# Mutating a minibinder against a Pseudomonas HEAT repeat protein

Our target is a HEAT repeat-containing protein from Pseudomonas.

Target sequence: MSREDLDNFRALDDSRKIEFLAHVDEFLELDFATFLAWLACDPEQDDLLRIEAIKVIGLYKGNYDGHLIQQKILSLALEQDEDDEIRVYAFNAVSHLEVSNAEIDASAQTVLSDEYILIKAAAFSLIAQHKHLLVAQAALRAIQGDEEFGKAARRELGTLS

Starting binder sequence: MESFKEIVEKILKGIKASPKVRDLLLKLAKEADSLVAKLKPVENSGSSSDESDRLAERLNPQISPLAPQLIIVAEIIRDRNNR

Predicted structure:
Amino acid sequence: MSREDLDNFRALDDSRKIEFLAHVDEFLELDFATFLAWLACDPEQDDLLRIEAIKVIGLYKGNYDGHLIQQKILSLALEQDEDDEIRVYAFNAVSHLEVSNAEIDASAQTVLSDEYILIKAAAFSLIAQHKHLLVAQAALRAIQGDEEFGKAARRELGTLS
Amino acid sequence: MESFKEIVEKILKGIKASPKVRDLLLKLAKEADSLVAKLKPVENSGSSSDESDRLAERLNPQISPLAPQLIIVAEIIRDRNNR
């Protein structure tokens, strides 16, 4: 999608932006993906629009390094003052992307916290989807003694292949 | 195959979840069922297509984490209710 496409998107009202994002099915240019990450993280934007932006970023593939976009969405997922639903969508969006050791560690701290159960479950699912990584295996071992998630962690460690 | 909505409804009948947990789980299940419905006609169309591959890549991140999340949340809530 070109710079002109981004300019046209920015001029749409919220309803039309939501409809446009629901139909994205091609690779994003860096400028567009960067704008969607900003939109997802802006608390002044409509929550439904922010969620659609998060979903599109979760599908994101491009011919450039998306690391800063991934960091921005994970920061949103880890933000304790953010809406719980948005945090769950943000964790799900990042879960299929490449994640750093630090991001796995931060997700493990979320699992071991006293936060909302669906946020902790989303953070756990992110770790489990990366269980081929040594850092994720270490995180699962750290979780296996937890009263809430210990059974799930032992199950994931038992299915490494 | 049983739908995500059916799985969530069975889980919610067997446990006492807060309205907030119940509402978000049902919303996520509804979205996952909609995404799966979009995939089935494309997968059944026969020969490989770029449209099928792009759709699958678009939808997998929102489907793949849901089933593990549902199982784990159900186990935790059942353990709380049995204590």
């Amino acid at each position: 999608m070109s710079r002109e496409d981004l300019d046209n998107f920015r001029a749409l009202d919220d309803s039309r932006k939501i409809e446009f994002l629901a139909h994205v099915d091609e690779f994003l240019e860096l400028d567009f993906a960067t704008f969607l990450a900003w939109l997802a993280c802006d608390p002044e934007q409509d929550d439904l629009l922010r969620i659609e932006a998060i979903k599109v970023i979760g599908l994101y593939k491009g011919n450039y390094d998306g690391h800063l976009i991934q960091q921005k969405i994970l920061s949103l997922a880890l933000e304790q003052d953010e809406d719980d639903e948005i945090r769950v969508y943000a964790f799900n969006a990042v879960s299929h992307l490449e994640v750093s050791n630090a991001e796995i560690d931060a997700s493990a701290q979320t699992v071991l916290s006293d936060e909302y159960i669906l946020i902790k479950a989303a953070a756990f699912s992110l770790i489990a989807q990366h269980k081929h990584l040594l850092v994720a295996q270490a995180a699962l071992r750290a979780i296996q003694g937890d009263e809430e998630f210990g059974k799930a962690a032992r199950r994931e460690l038992g299915t490494l292949s | 195959m049983e739908s995500f909505k059916e799985i969530v409804e069975k889980i919610l009948k067997g446990i006492k979840a807060s309205p907030k947990v119940r509402d978000l789980l049902l919303k996520l299940a509804k979205e996952a069922d909609s995404l799966v419905a979009k995939l089935k006609p494309v997968e059944n169309s026969g020969s490989s297509s770029d449209e099928s591959d792009r759709l699958a890549e678009r939808l997998n991140p929102q489907i793949s984490p849901l089933a593990p999340q549902l199982i784990i949340v159900a186990e935790i809530i059942r353990d709380r209710n049995n204590r």

Every structure and every effect on binding described here is computed, not measured.

1. Consider P68→H, in the binder's third helix, where the proline has no lasting contact with the target. Relative to the starting design, predicted affinity is raised. The histidine rests against target F124 and S125 and hydrogen-bonds to S125 and E156. The gain probably comes from a ring that can both pack and hydrogen-bond at a previously idle position. This mutant becomes the running best.

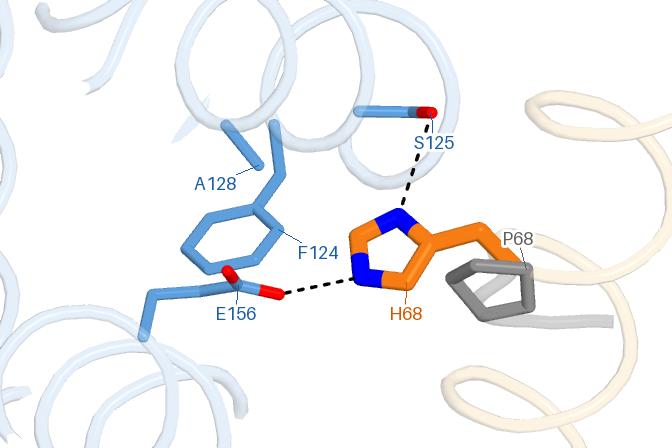
P68→H with target F124, S125, A128 and E156, showing the old side chain in gray, the new one in orange and the target's residues in blue. The close-ups each come from a single predicted structure, whose polar contacts are dashed; only those that persist from model to model count as bonds in the text.

2. The binder is altered by R54→E, replacing a third-helix arginine that leans on target F27. Its predicted grip on the target stays much as it was. The glutamate only grazes F27, while binder K27 and R58 pick up packing against target E85 and L59, respectively. These small shifts may cancel out, and we leave the mutation behind.

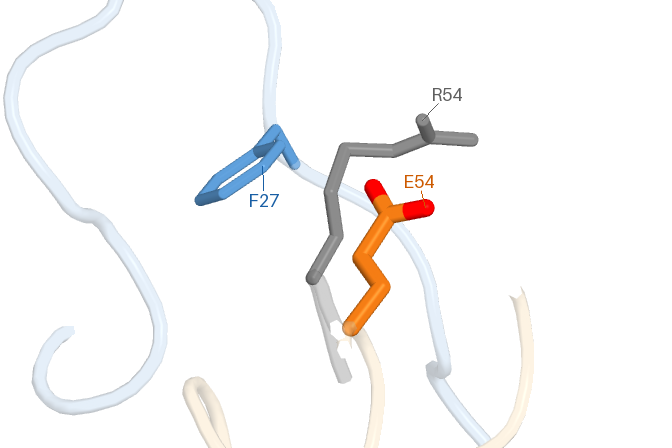
R54→E beside target F27.

3. Further along that helix, binder I76 sits against target I117, E148 and F149. With I76→V, computed binding comes out about equal to the running best. Valine reaches the same residues, which suggests that a slightly smaller hydrophobic side chain can cover this patch. We keep the isoleucine.

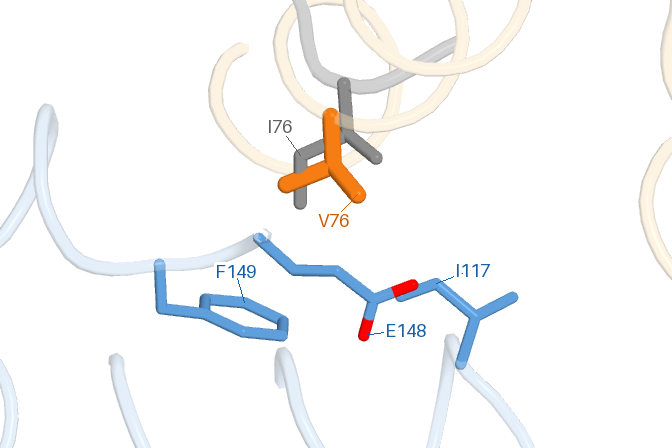
I76→V with target I117, E148 and F149.

4. In the second helix, binder K20 lies against target D84 and Y116, with a salt bridge to the aspartate and a hydrogen bond from its own backbone to the tyrosine. Were the binder to take on K20→W, the predicted result would be a loss of binding strength. Tryptophan still touches both residues, but the salt bridge and hydrogen bond disappear, and binder L24 and L28 lose their packing against target V88 and Y89. A bulky ring seems a poor trade for a matching charge, so K20 stays.

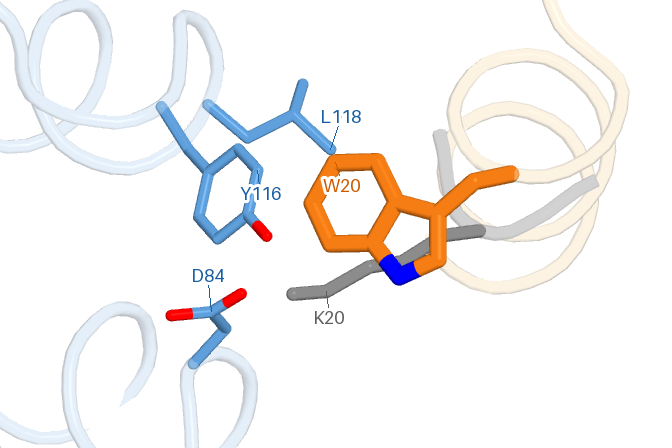
K20→W with target D84, Y116 and L118.

5. We return to binder I76 and its patch of target I117, E148 and F149. When I76→T is modeled, the complex is destabilized relative to the running best. Threonine holds on to I117 and E148 and hydrogen-bonds to the E148 backbone, but it lets go of F149. The salt bridge from binder D79 to target K151 also goes. Since the similarly sized valine is tolerated, polarity is the likely problem: a hydroxyl is a poorer neighbor for phenylalanine than a methyl group. We discard this mutant.

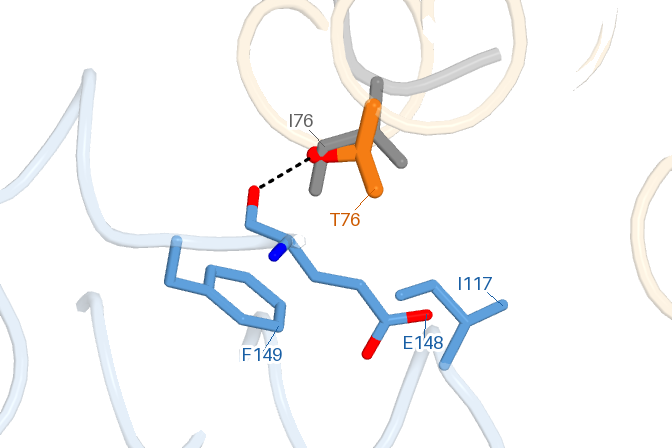
I76→T with target I117, E148 and F149.

6. Binder E31, in the second helix, touches target K55 and forms a salt bridge with it. Predicted binding by the E31→D mutant surpasses that of the running best. Aspartate preserves both interactions with K55 and adds packing and a hydrogen bond to target Y89, contacts the glutamate makes in the starting design but loses with P68→H. Elsewhere, binder K38 gains a hydrogen bond to the backbone of target V24. The shorter side chain may hold its carboxylate where it can better serve both K55 and Y89. We carry D31 forward with H68.

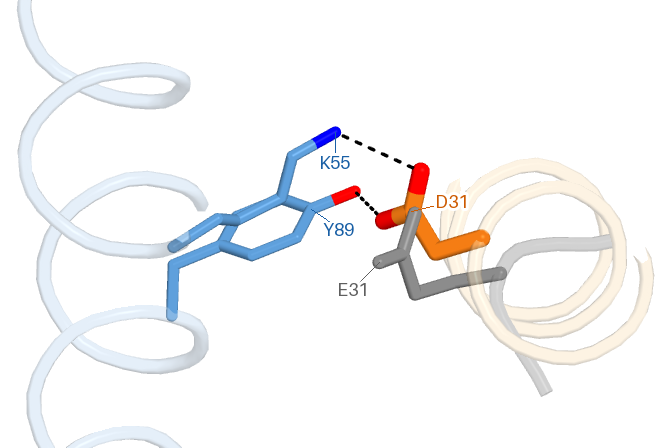
E31→D with target K55 and Y89.

7. Consider L35→V, one turn along the second helix, where the binder's leucine meets target L59. Relative to the running best, predicted affinity is neither appreciably raised nor lowered. Valine meets the same target residue, so this contact apparently does not need leucine's full length. The running best is unchanged.

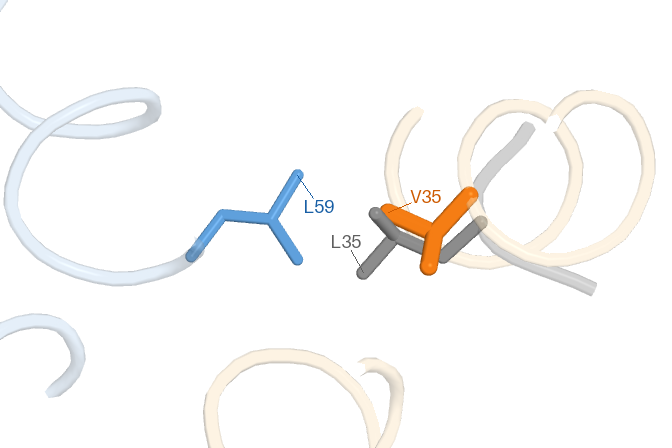
L35→V beside target L59.

8. In the third helix, binder Q69 hydrogen-bonds to target N92 and lies across A121, A122 and S125. The binder is altered by Q69→T, and its predicted grip is greatly loosened. Yet threonine still bonds to N92, touches both alanines and adds hydrogen bonds to S125. Elsewhere, binder I72 parts from target A152, and binder K38 loses its bond to the target's V24 backbone. A short, branched side chain may change how the helix seats, though the contacts do not explain so large a drop. We keep Q69.

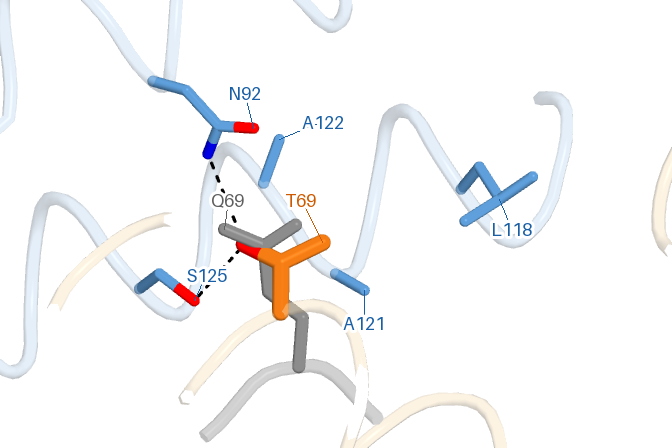
Q69→T with target N92, L118, A121, A122 and S125.

9. Now take the same glutamine, with its hydrogen bond to target N92, and make it aromatic. With Q69→Y, computed binding comes out weaker than for the running best. Tyrosine contacts target V88, A121, A122 and S125 and bonds to the backbone of L118, but the N92 bond is gone. Binder K20 also loses packing against target D84 and Y116. With both a shorter and a bulkier replacement faring worse, this site seems to suit glutamine's particular reach and slim shape. Again Q69 stays.

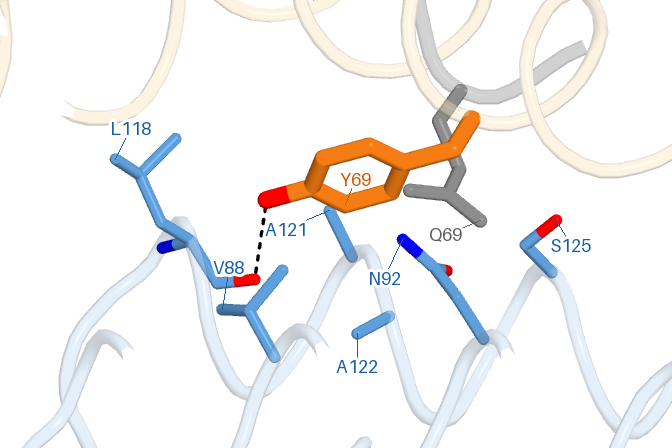
Q69→Y with target V88, N92, L118, A121, A122 and S125.

10. Binder I72, in the third helix, nestles among target F124, F149 and A152. Were the binder to take on I72→F, the expected result would be essentially no change in binding. Phenylalanine keeps those partners and adds target S125, but neighboring binder H68 loses its contact with target F124 and its hydrogen bond to E156. The larger ring may gain only at the histidine's expense, and we do not adopt it.

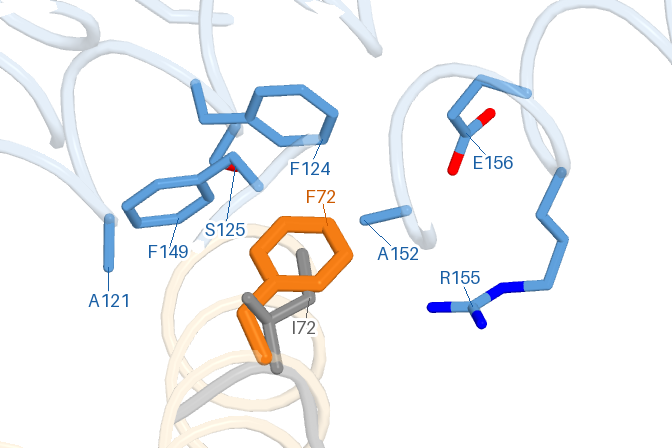
I72→F with target residues including F124, S125, F149, A152 and E156.

11. In the second helix, binder V21 touches target Y116 and L118. When V21→T is modeled, the complex is about as stable as with the running best. Threonine stays against L118 and hydrogen-bonds to Y116 through both side chain and backbone, while binder K20 loses its backbone bond to that tyrosine. This looks like an even exchange, and the valine remains.

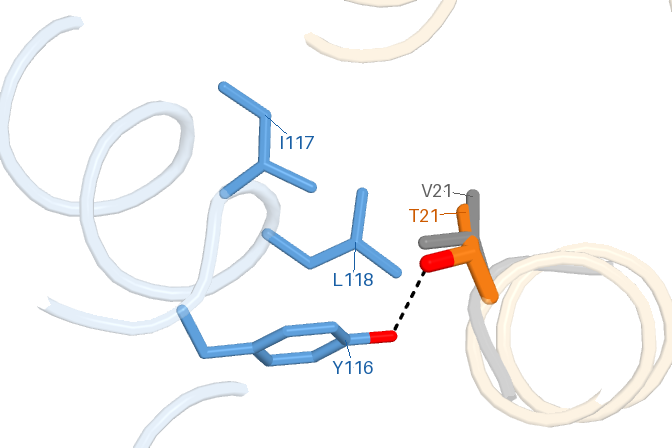
V21→T with target Y116, I117 and L118.

12. We go back to binder L35, which rests on target L59. Predicted binding by the L35→H mutant resembles that of the running best. Histidine makes the same contact, with nothing gained or lost elsewhere. Leucine, valine and histidine all fare alike, suggesting that this position is undemanding about shape and polarity. We stay with leucine.

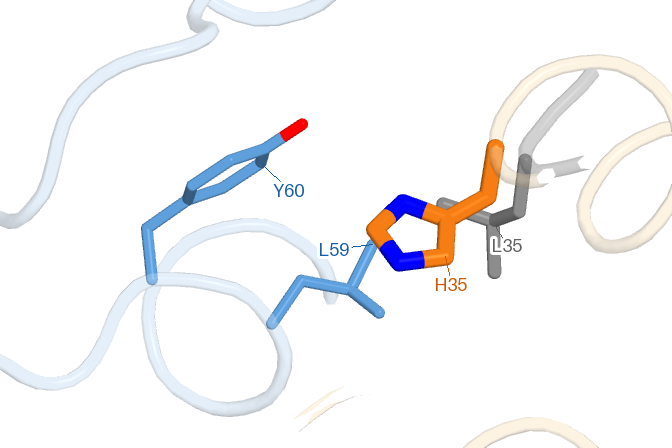
L35→H with target L59 and Y60.

13. Consider I71→A, at a position in the binder's third helix that has no consistent partner on the target. Relative to the running best, computed affinity hardly moves. Alanine finds no partner either, so the trimmed side chain presumably contributes little to the interface. The mutation is not kept.

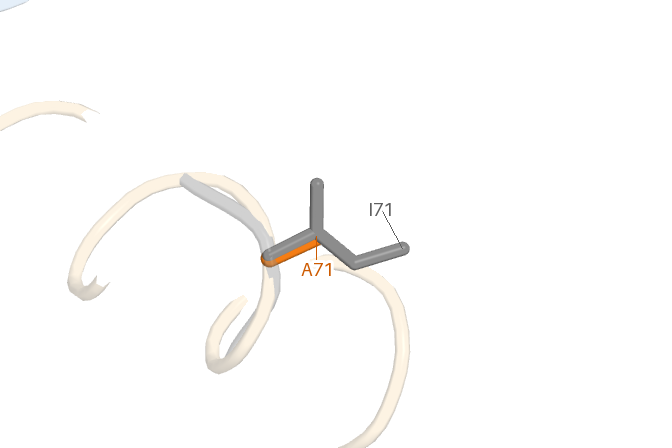
I71→A, with no target residue near enough to be drawn.

14. Binder P65, also in the third helix, only brushes target S95, S125 and Q129. The binder is altered by P65→N, and its predicted grip is tightened. Asparagine settles against target H96 and Q129. Further back along the helix, binder R58 gains hydrogen bonds to the backbone of target G58 and H96, and binder R54 gains contact with target F27, although binder V21, D31 and Q69 each give up some packing. The benefit may come from the new side chain, from relieving the helix of a proline, or from both. N65 joins H68 and D31 in the running best.

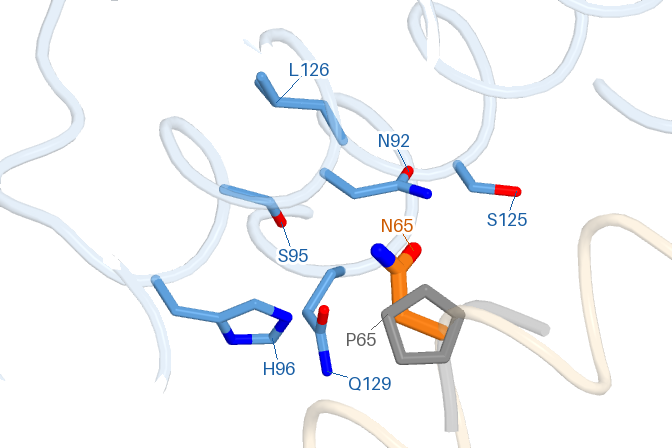
P65→N with target residues including S95, H96, S125 and Q129.

15. In this new background, binder V21 touches only target Y116. With V21→T, modeled binding comes out about equal to the running best. Threonine hydrogen-bonds to Y116 and reaches target L118, while binder K20 once more loses its backbone bond to Y116. The trade appears to be even in both backgrounds, so we retain valine.

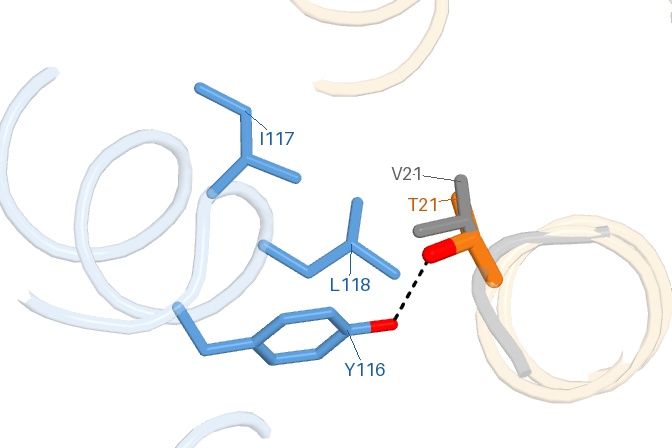
V21→T with target Y116, I117 and L118.

16. Binder K40, in the second helix, makes no sustained contact with the target. Were the binder to take on K40→Q, we would expect little change in binding. Glutamine stays clear of the target too, which probably explains why the charge is dispensable. Binder I72 does lose contact with target F124 and A152, at no evident cost. The running best stands.

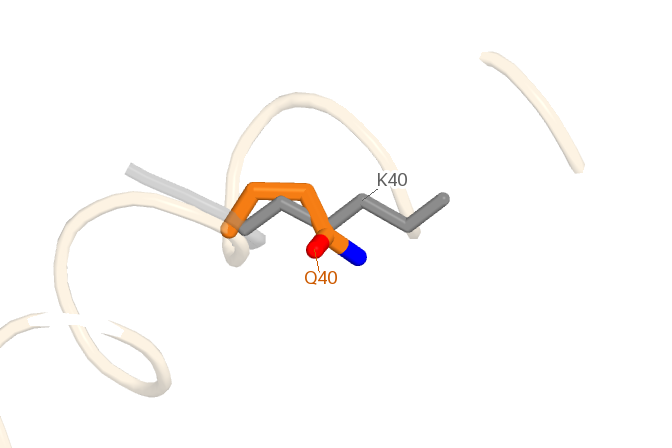
K40→Q, with no target residue close enough to show.

17. In the third helix, binder R58 lies against target F27 and H96 and hydrogen-bonds to the backbone of G58 and H96. When R58→L is modeled, the complex is destabilized relative to the running best. Leucine retains only the F27 contact. It can mimic arginine's hydrocarbon stem, but its side chain cannot donate hydrogen bonds to backbone carbonyls, and that is the likely cost. We keep R58.

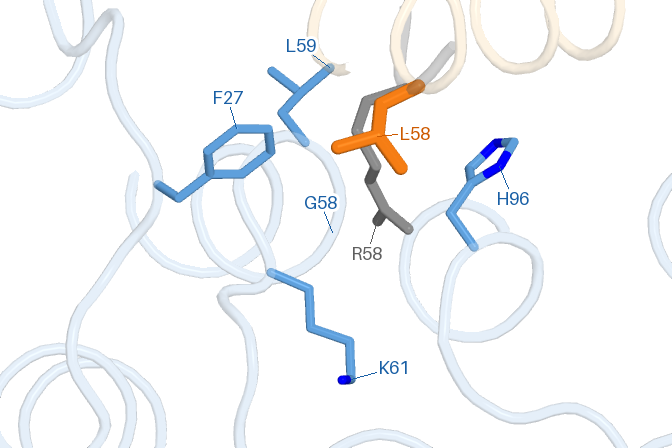
R58→L with target F27, G58, L59, K61 and H96.

18. Binder E2 sits in the loop at the start of the chain, with no regular contact with the target. Predicted binding by the E2→L mutant is close to that of the running best. Leucine does not engage the target either, so the swap from charged to hydrophobic presumably goes unfelt at the interface. We leave E2 in place.

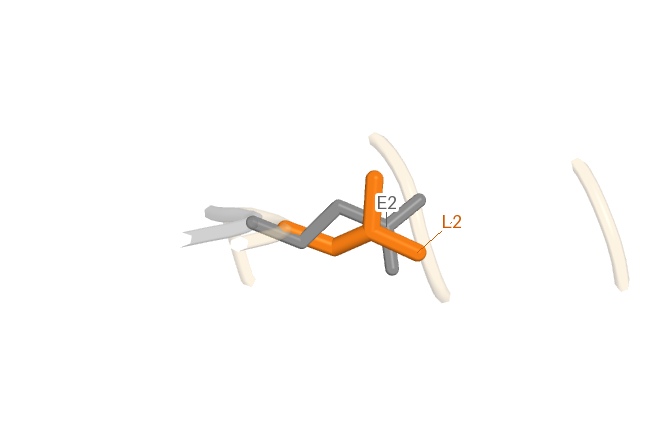
E2→L, with no target residue near enough to appear.

The best design overall is mutant 14, which combines E31→D, P65→N and P68→H. It is predicted to bind far better than the starting design, and its interface is modeled with confidence.

Final binder sequence: MESFKEIVEKILKGIKASPKVRDLLLKLAKDADSLVAKLKPVENSGSSSDESDRLAERLNPQISNLAHQLIIVAEIIRDRNNR

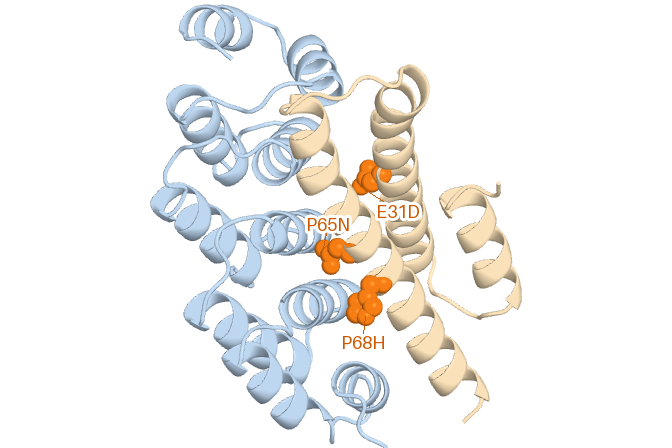
The whole final complex, with the target in pale blue, the binder in pale orange and the side chains that differ from the start as orange spheres.

So what does this target want from a binder? The predictions favor two helices that combine hydrophobic packing with well-placed polar groups. On the binder's second helix, they favor a positive charge at position 20 for target D84, and a short acid at 31 for target K55 and Y89. Between these, binder L24, L25 and L28 cover target V88, Y89 and L118, although no mutant tests them.

On the binder's third helix, the predictions favor arginine at 58 to bond with the target's backbone. They prefer asparagine at 65 and histidine at 68 to the original prolines, engaging target H96, Q129, F124, S125 and E156. Position 69 does best with glutamine, reaching target N92, while hydrophobic side chains at 72 and 76 cover the area around target F149, with some latitude in size. Binder E75, R80 and R83 add untested salt bridges to target R155, E148 and E147, respectively.

Binder positions 2, 21, 35, 40, 54 and 71 accept the mutations tried without clear benefit. What the predictions advise against is trading binder K20 or R58 for a hydrophobic residue, putting polar threonine at 76 and, above all, replacing Q69, where tyrosine is costly and threonine much more so.